Client: What is the target, and where does the binder sit?

Consultant: It is the bacterial epoxyqueuosine reductase QueH. An 89-residue helical minibinder is modelled against a patch of loops and helices that mixes ring-shaped and charged side chains.

Client: The target sequence is: MRRILLHTCCGPCATYTNKWLSENNFAVTGFFYNPNVQPQDEYEKRLGTMKEYANQVELQVVYDPNDVTTEAKNCQQCYRIRLTKTALLAKQQGFDCFSTTLLISPYQKHDLLKEMGEKIGDEIGVEFYYNDFRVGFRESQKMARELGLYRQKYCGCQINDKNK

The starting binder is: GRELLIEALKLARKHPRIFEQDDANMLLHAARNFEDPNDLEYLIRFFASVVRELISDYEKNPELAKGIPNPKEILEEVLALLKQAIAEQ

Backbone model:
Amino acid sequence: MRRILLHTCCGPCATYTNKWLSENNFAVTGFFYNPNVQPQDEYEKRLGTMKEYANQVELQVVYDPNDVTTEAKNCQQCYRIRLTKTALLAKQQGFDCFSTTLLISPYQKHDLLKEMGEKIGDEIGVEFYYNDFRVGFRESQKMARELGLYRQKYCGCQINDKNK
Amino acid sequence: GRELLIEALKLARKHPRIFEQDDANMLLHAARNFEDPNDLEYLIRFFASVVRELISDYEKNPELAKGIPNPKEILEEVLALLKQAIAEQ
Repeated sequence: MRRILLHTCCGPCATYTNKWLSENNFAVTGFFYNPNVQPQDEYEKRLGTMKEYANQVELQVVYDPNDVTTEAKNCQQCYRIRLTKTALLAKQQGFDCFSTTLLISPYQKHDLLKEMGEKIGDEIGVEFYYNDFRVGFRESQKMARELGLYRQKYCGCQINDKNK
Repeated sequence: GRELLIEALKLARKHPRIFEQDDANMLLHAARNFEDPNDLEYLIRFFASVVRELISDYEKNPELAKGIPNPKEILEEVLALLKQAIAEQ
């Protein structure tokens, strides 16, 4: 059984990803780190939802008490911040590999995530575990509704929030 | 295919009783901002799969479409745009 540090962007995104990894011989520890989420009350909703999910399924999750807003001007910088912190923690804590729930989203730049995760993992010296979790996106939304989890309505960055 | 995908999503947004507006808005944002052709093609195919599932759901359980005028016609029109978008890729 391999130990994986799984970066989690939200509770719903973690549902399918955690289930799939657990069924495929991984010991999963979540890492909730989302420094670019605005406004603060949306961040608190996502944090609370992640704690609710983790409690319901007995998932161990690391929370960063210094998870603070950072300047990310584009998706590449946003991915780099999250993936680098996750890889560093995975290396420091002796995990076999790391991954991210961002890989489940059809709304993310998937190939960029894969390439950056692999490059960052090589640079830091810990394996980035890639799997195309997008096949589980609809299942993750269904699982979230069945568990009563808050579903986020936008990507979390005010600059990227184009509602109209 | 980008312009046809955007057209399909704008049509979907006109029918909030069929398509969740938050999901449609997130898809539209992605459609406008994706630079990688592979990401764009995946998005087109993803939304097409959503539309096909809705057609199947309404065929199996017509009560889901209660009070929606011509839901199959709307879904087929959206799907036709997406098929054209795929063909352009």

Consultant: Residues we discuss above 100 are the target's, and the rest are the binder's. Every structure and outcome here is computed, with nothing measured in a lab.

Client: Binder M26 rests against target Y107 and K153, and Y42 against P106 and R134. Estimate whether M26D+Y42F improves, impairs or maintains binding.

Consultant: It likely impairs it greatly, and no reliable pose emerges. A charge replacing greasy methionine may be costly, as may losing the tyrosine hydroxyl, but the swaps can't be separated.

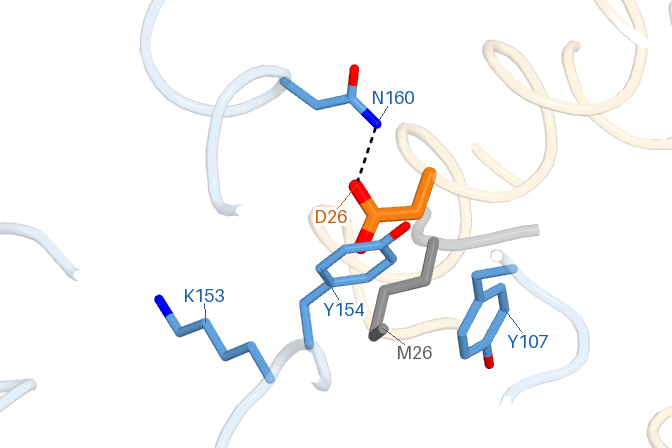
M26D near target Y107, K153 and Y154, with the old side chain gray, the new one orange and target residues blue. Here and below, any dashes link polar atoms that lie close in one sampled model; the discussion ignores those that don't recur across predictions.

Client: Hypothetically, would M26Y alone, at that same contact with Y107 and K153, make binding worse or better?

Consultant: Much worse, by prediction, with no dependable placement. The spot may suit a flexible chain better than a broad, rigid ring.

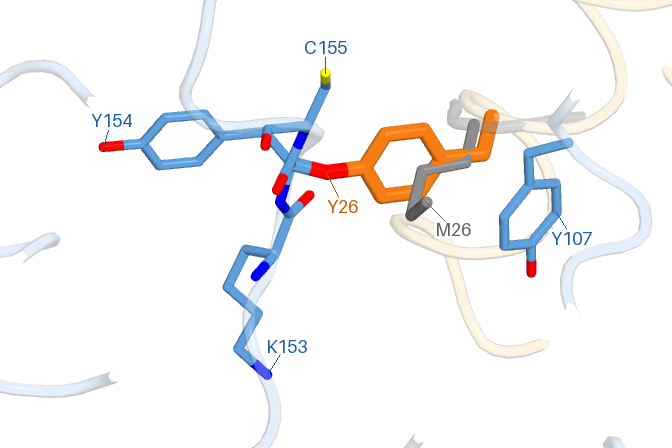
M26Y beside target Y107, K153 and Y154.

Client: In helix 2, D22 leans on K153, while H29 has no lasting target contact. Any binding benefit from D22I+H29E?

Consultant: None. It's a large predicted liability, and the pose is uncertain. Removing an acid beside a lysine could hurt, but so could the added glutamate.

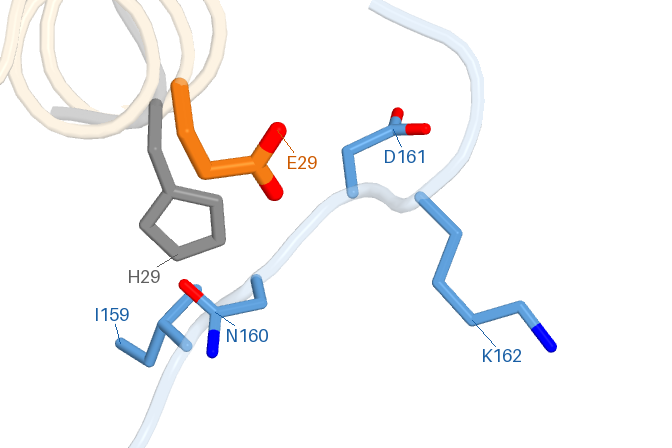
H29E with target N160, D161 and K162.

Client: N25 has no steady partner, and M26 meets Y107 and K153. Is N25D+M26D tighter or looser than the current lead, still the starting design?

Consultant: Far looser, as modelled, without a settled pose. Both variants containing M26D fare badly, suggesting that charge is unwelcome there, though neither isolates it.

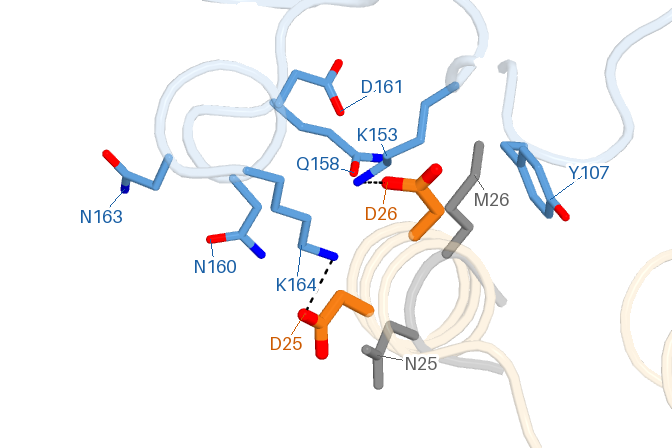
N25D+M26D near target Y107, K153 and D161.

Client: Report the expected outcome of R13M, at a helix 1 position with no consistent target contact.

Consultant: Likely comparable to the lead, so it isn't kept. M13 finds no steady partner either, which probably explains the tolerance. Elsewhere, N33 gains a backbone hydrogen bond to K109, without evident benefit.

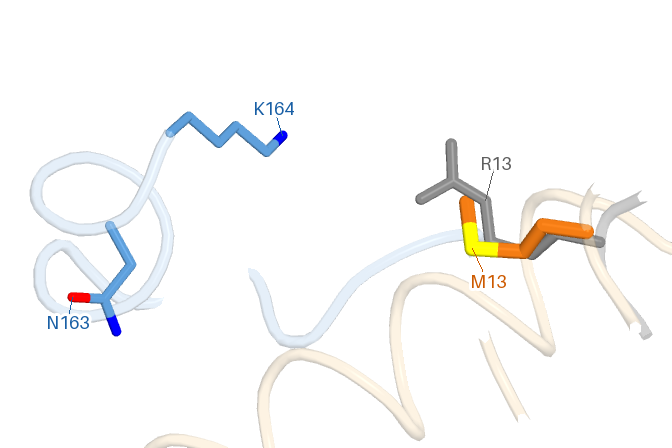
R13M with target N163 and K164.

Client: F46, in helix 3, lies against P106 and F137. Do you estimate that F46D improves, impairs or maintains binding?

Consultant: It likely improves it, and this becomes the current lead. D46 still touches P106 and forms a salt bridge with R138. D23 also pairs with R138 and hydrogen-bonds to Y107, while Y42 bonds to the R134 backbone. This polar network may outweigh losing the F137 contact and E53's bridge to R138.

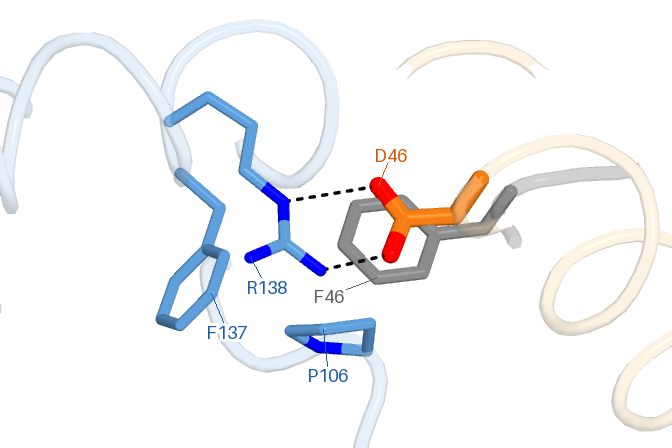
F46D among target P106, F137 and R138.

Client: So D23 now holds Y107 and R138, while N25 remains unengaged. Would D23A+N25E make binding worse or better?

Consultant: Much worse is the prediction, with no trustworthy pose. Alanine can make neither of D23's polar contacts, a plausible cause, although N25E may contribute.

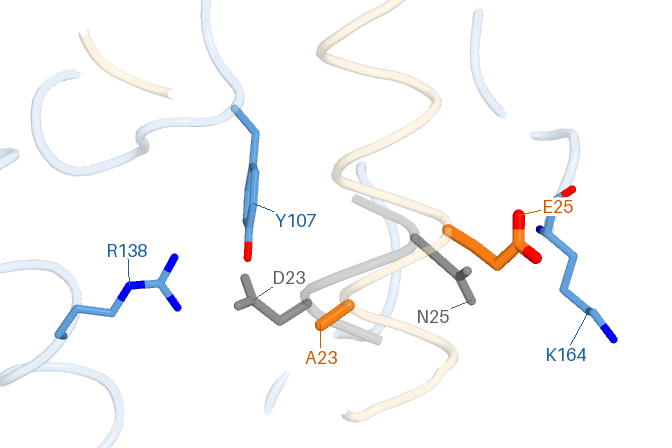
D23A+N25E laid onto the earlier design's pose, with target Y107, R138 and K164.

Client: Any benefit from D23E alone, which keeps an acid at that contact with Y107 and R138?

Consultant: None. It's a severe computed liability, and the binder's placement becomes unclear. Charge alone seems insufficient, since one extra carbon may put this lead's network out of register.

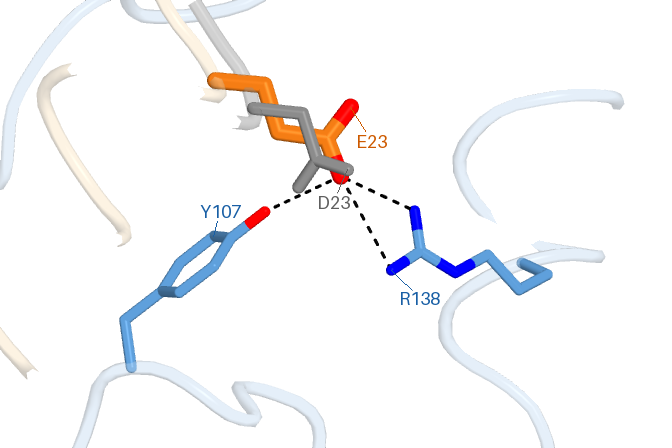
D23E beside target Y107 and R138.

Client: L43 in helix 3 sits against P106, and N25 holds nothing steadily. Is N25Q+L43M tighter or looser than the lead?

Consultant: Predicted to be far looser, with no convincing pose. Branched leucine may fit the proline ring better than methionine does, but this round can't assign the blame.

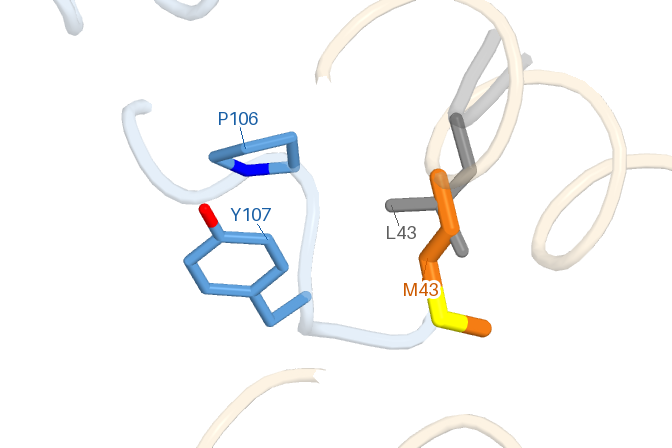
L43M next to target P106 and Y107.

Client: A30 just grazes Y107, while Y42 lies along R134 and bonds to its backbone. Report the expected outcome of A30M+Y42E.

Consultant: Likely heavily impaired, with the pose unresolved. Methionine might crowd Y107, and glutamate, though opposite in charge to R134, lacks tyrosine's flat packing surface. Either could be responsible.

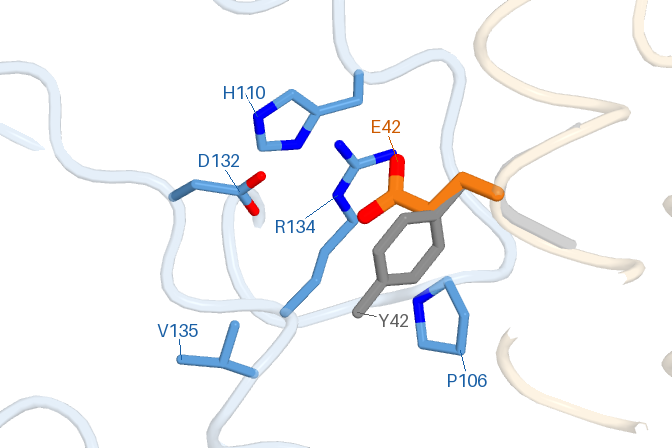
Y42E laid onto the earlier design's pose, near target P106, D132 and R134.

Client: Loop residue E20 forms salt bridges with R145 and R151, and L43 touches P106. Estimate what E20D+L43F does to binding.

Consultant: It likely impairs it sharply, leaving no reliable complex. The shorter acid may miss the arginines, or phenylalanine may be too bulky beside the proline.

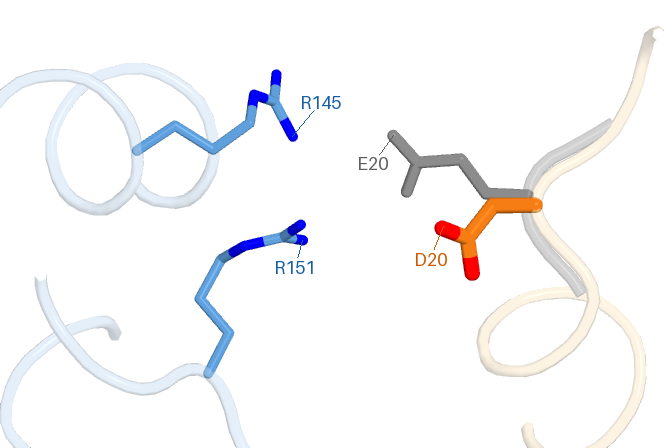
E20D laid onto the earlier design's pose, with target R145 and R151.

Client: Hypothetically, would Y42R alone, replacing the ring that packs and hydrogen-bonds at R134, make binding worse or better?

Consultant: Far worse in the model, which gives no firm pose. This isolates position 42 as sensitive. Arginine removes the ring and brings positive charge toward R134, and both probably count against it.

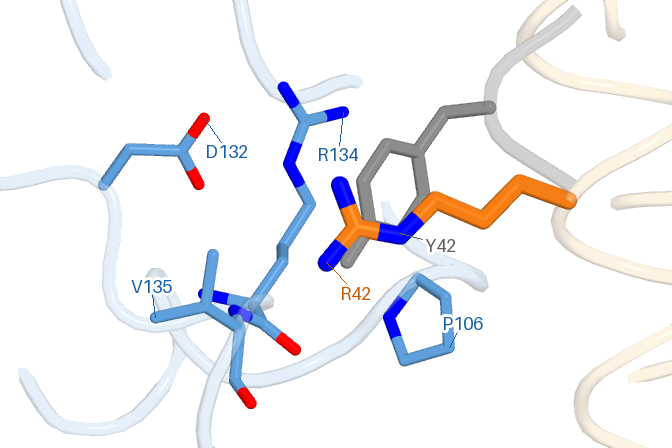
Y42R near target P106, D132 and R134.

Client: Loop residue D36 sits close to the like-charged D111, and D46 touches P106 and pairs with R138. Any binding benefit from D36S+D46F?

Consultant: Yes, a large predicted benefit, making this the current lead. S36 hydrogen-bonds to D111, and F46 again covers P106 and F137. M26 gains contact with K153, while K109 gains a backbone hydrogen bond from N33 and a salt bridge with E35. D22 loses its bridge to K153, and D23 its bonds to Y107 and R138.

With F46 restored, only D36S separates this design from the start, which it also far outranks. That gain belongs to serine, probably because it turns repulsion into a hydrogen bond.

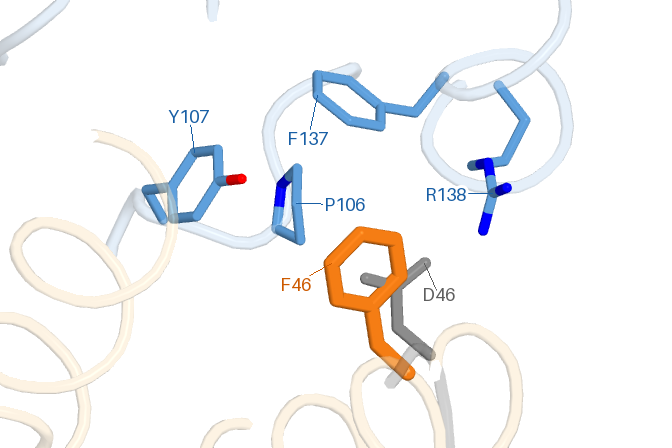
D46F among target P106, Y107, F137 and R138.

Client: In this lead, D23 only brushes Y107. Is the D23E variant tighter or looser here?

Consultant: Neither. Predicted affinity roughly matches the lead, which stays. E23 also just skims Y107. The swap that was so costly alongside D46 is tolerated here, presumably because position 23 no longer supports a precise network.

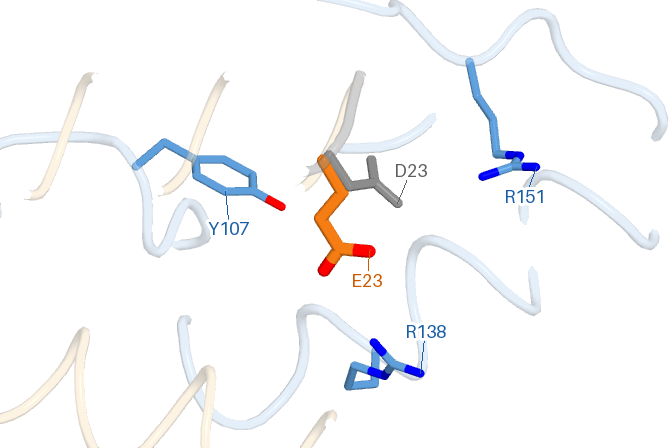
D23E with target Y107, R138 and R151.

Client: E53 in helix 3 forms a salt bridge with R138. Report the expected outcome of E53D.

Consultant: Likely comparable, so E53 stays. D53 keeps the bridge, perhaps because the long, flexible arginine can adjust to a shorter partner.

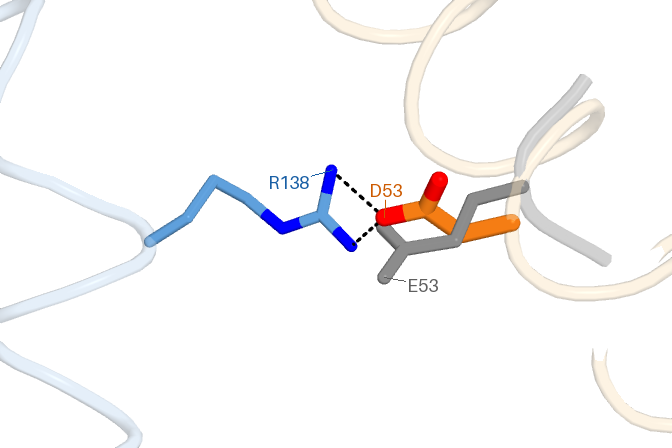
E53D beside target R138.

Client: D39 nestles against K109, H110 and the like-charged D111, hydrogen-bonding to the backbone of the latter two. Estimate whether D39Y improves, impairs or maintains binding.

Consultant: It likely impairs it badly, and no credible pose remains. A compact carboxylate suits backbone amides, and those bonds seem worth the nearby repulsion. Tyrosine may also simply be too large.

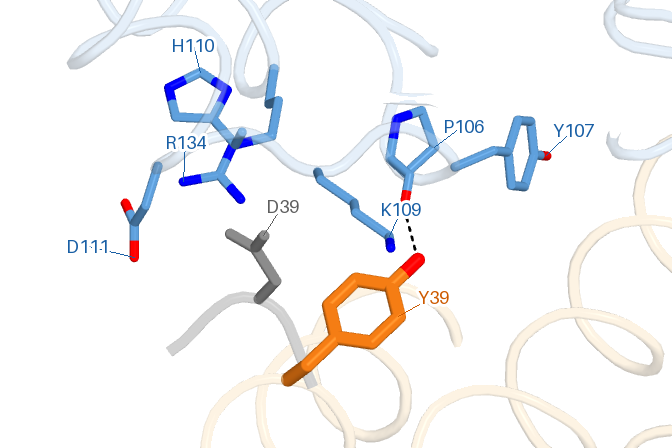
D39Y near target K109, H110 and D111.

Client: Which design comes out best overall?

Consultant: The starting binder with D36S alone, predicted to bind far better than the start, with a confidently modelled interface. Its sequence is: GRELLIEALKLARKHPRIFEQDDANMLLHAARNFESPNDLEYLIRFFASVVRELISDYEKNPELAKGIPNPKEILEEVLALLKQAIAEQ

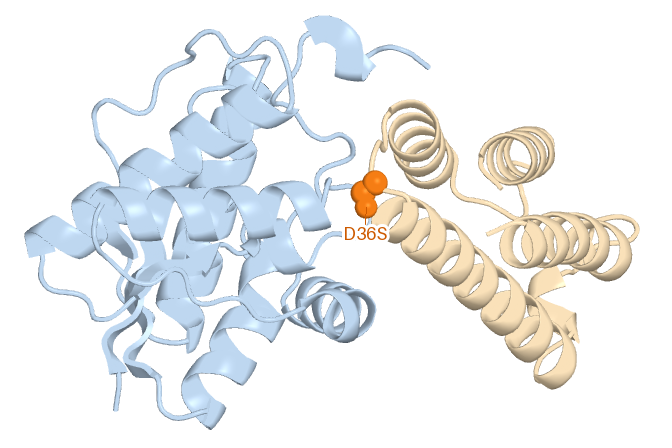
The whole final complex, with the target pale blue, the binder pale orange and the changed side chain, S36, as orange spheres.

Client: What does this target want from a binder?

Consultant: The predictions favor nonpolar packing around target P106 and Y107, supplied by M26, L27, F34, Y42 and F46. At target K109 to D111, they favor a small, neutral hydrogen-bonding residue at 36 and aspartate at 39 to grip the backbone, with E35 pairing with the lysine. Either acid at 53 serves R138. Position 46 can use phenylalanine for packing or aspartate for a salt bridge; aspartate ranks higher alongside D36 but is untested with S36.

They argue against an acid at 36, tyrosine at 26 or 39, arginine at 42, and lengthening D23 when it links Y107 and R138. An acid at 26 and replacements for L43 also look risky, though that evidence comes only from paired swaps.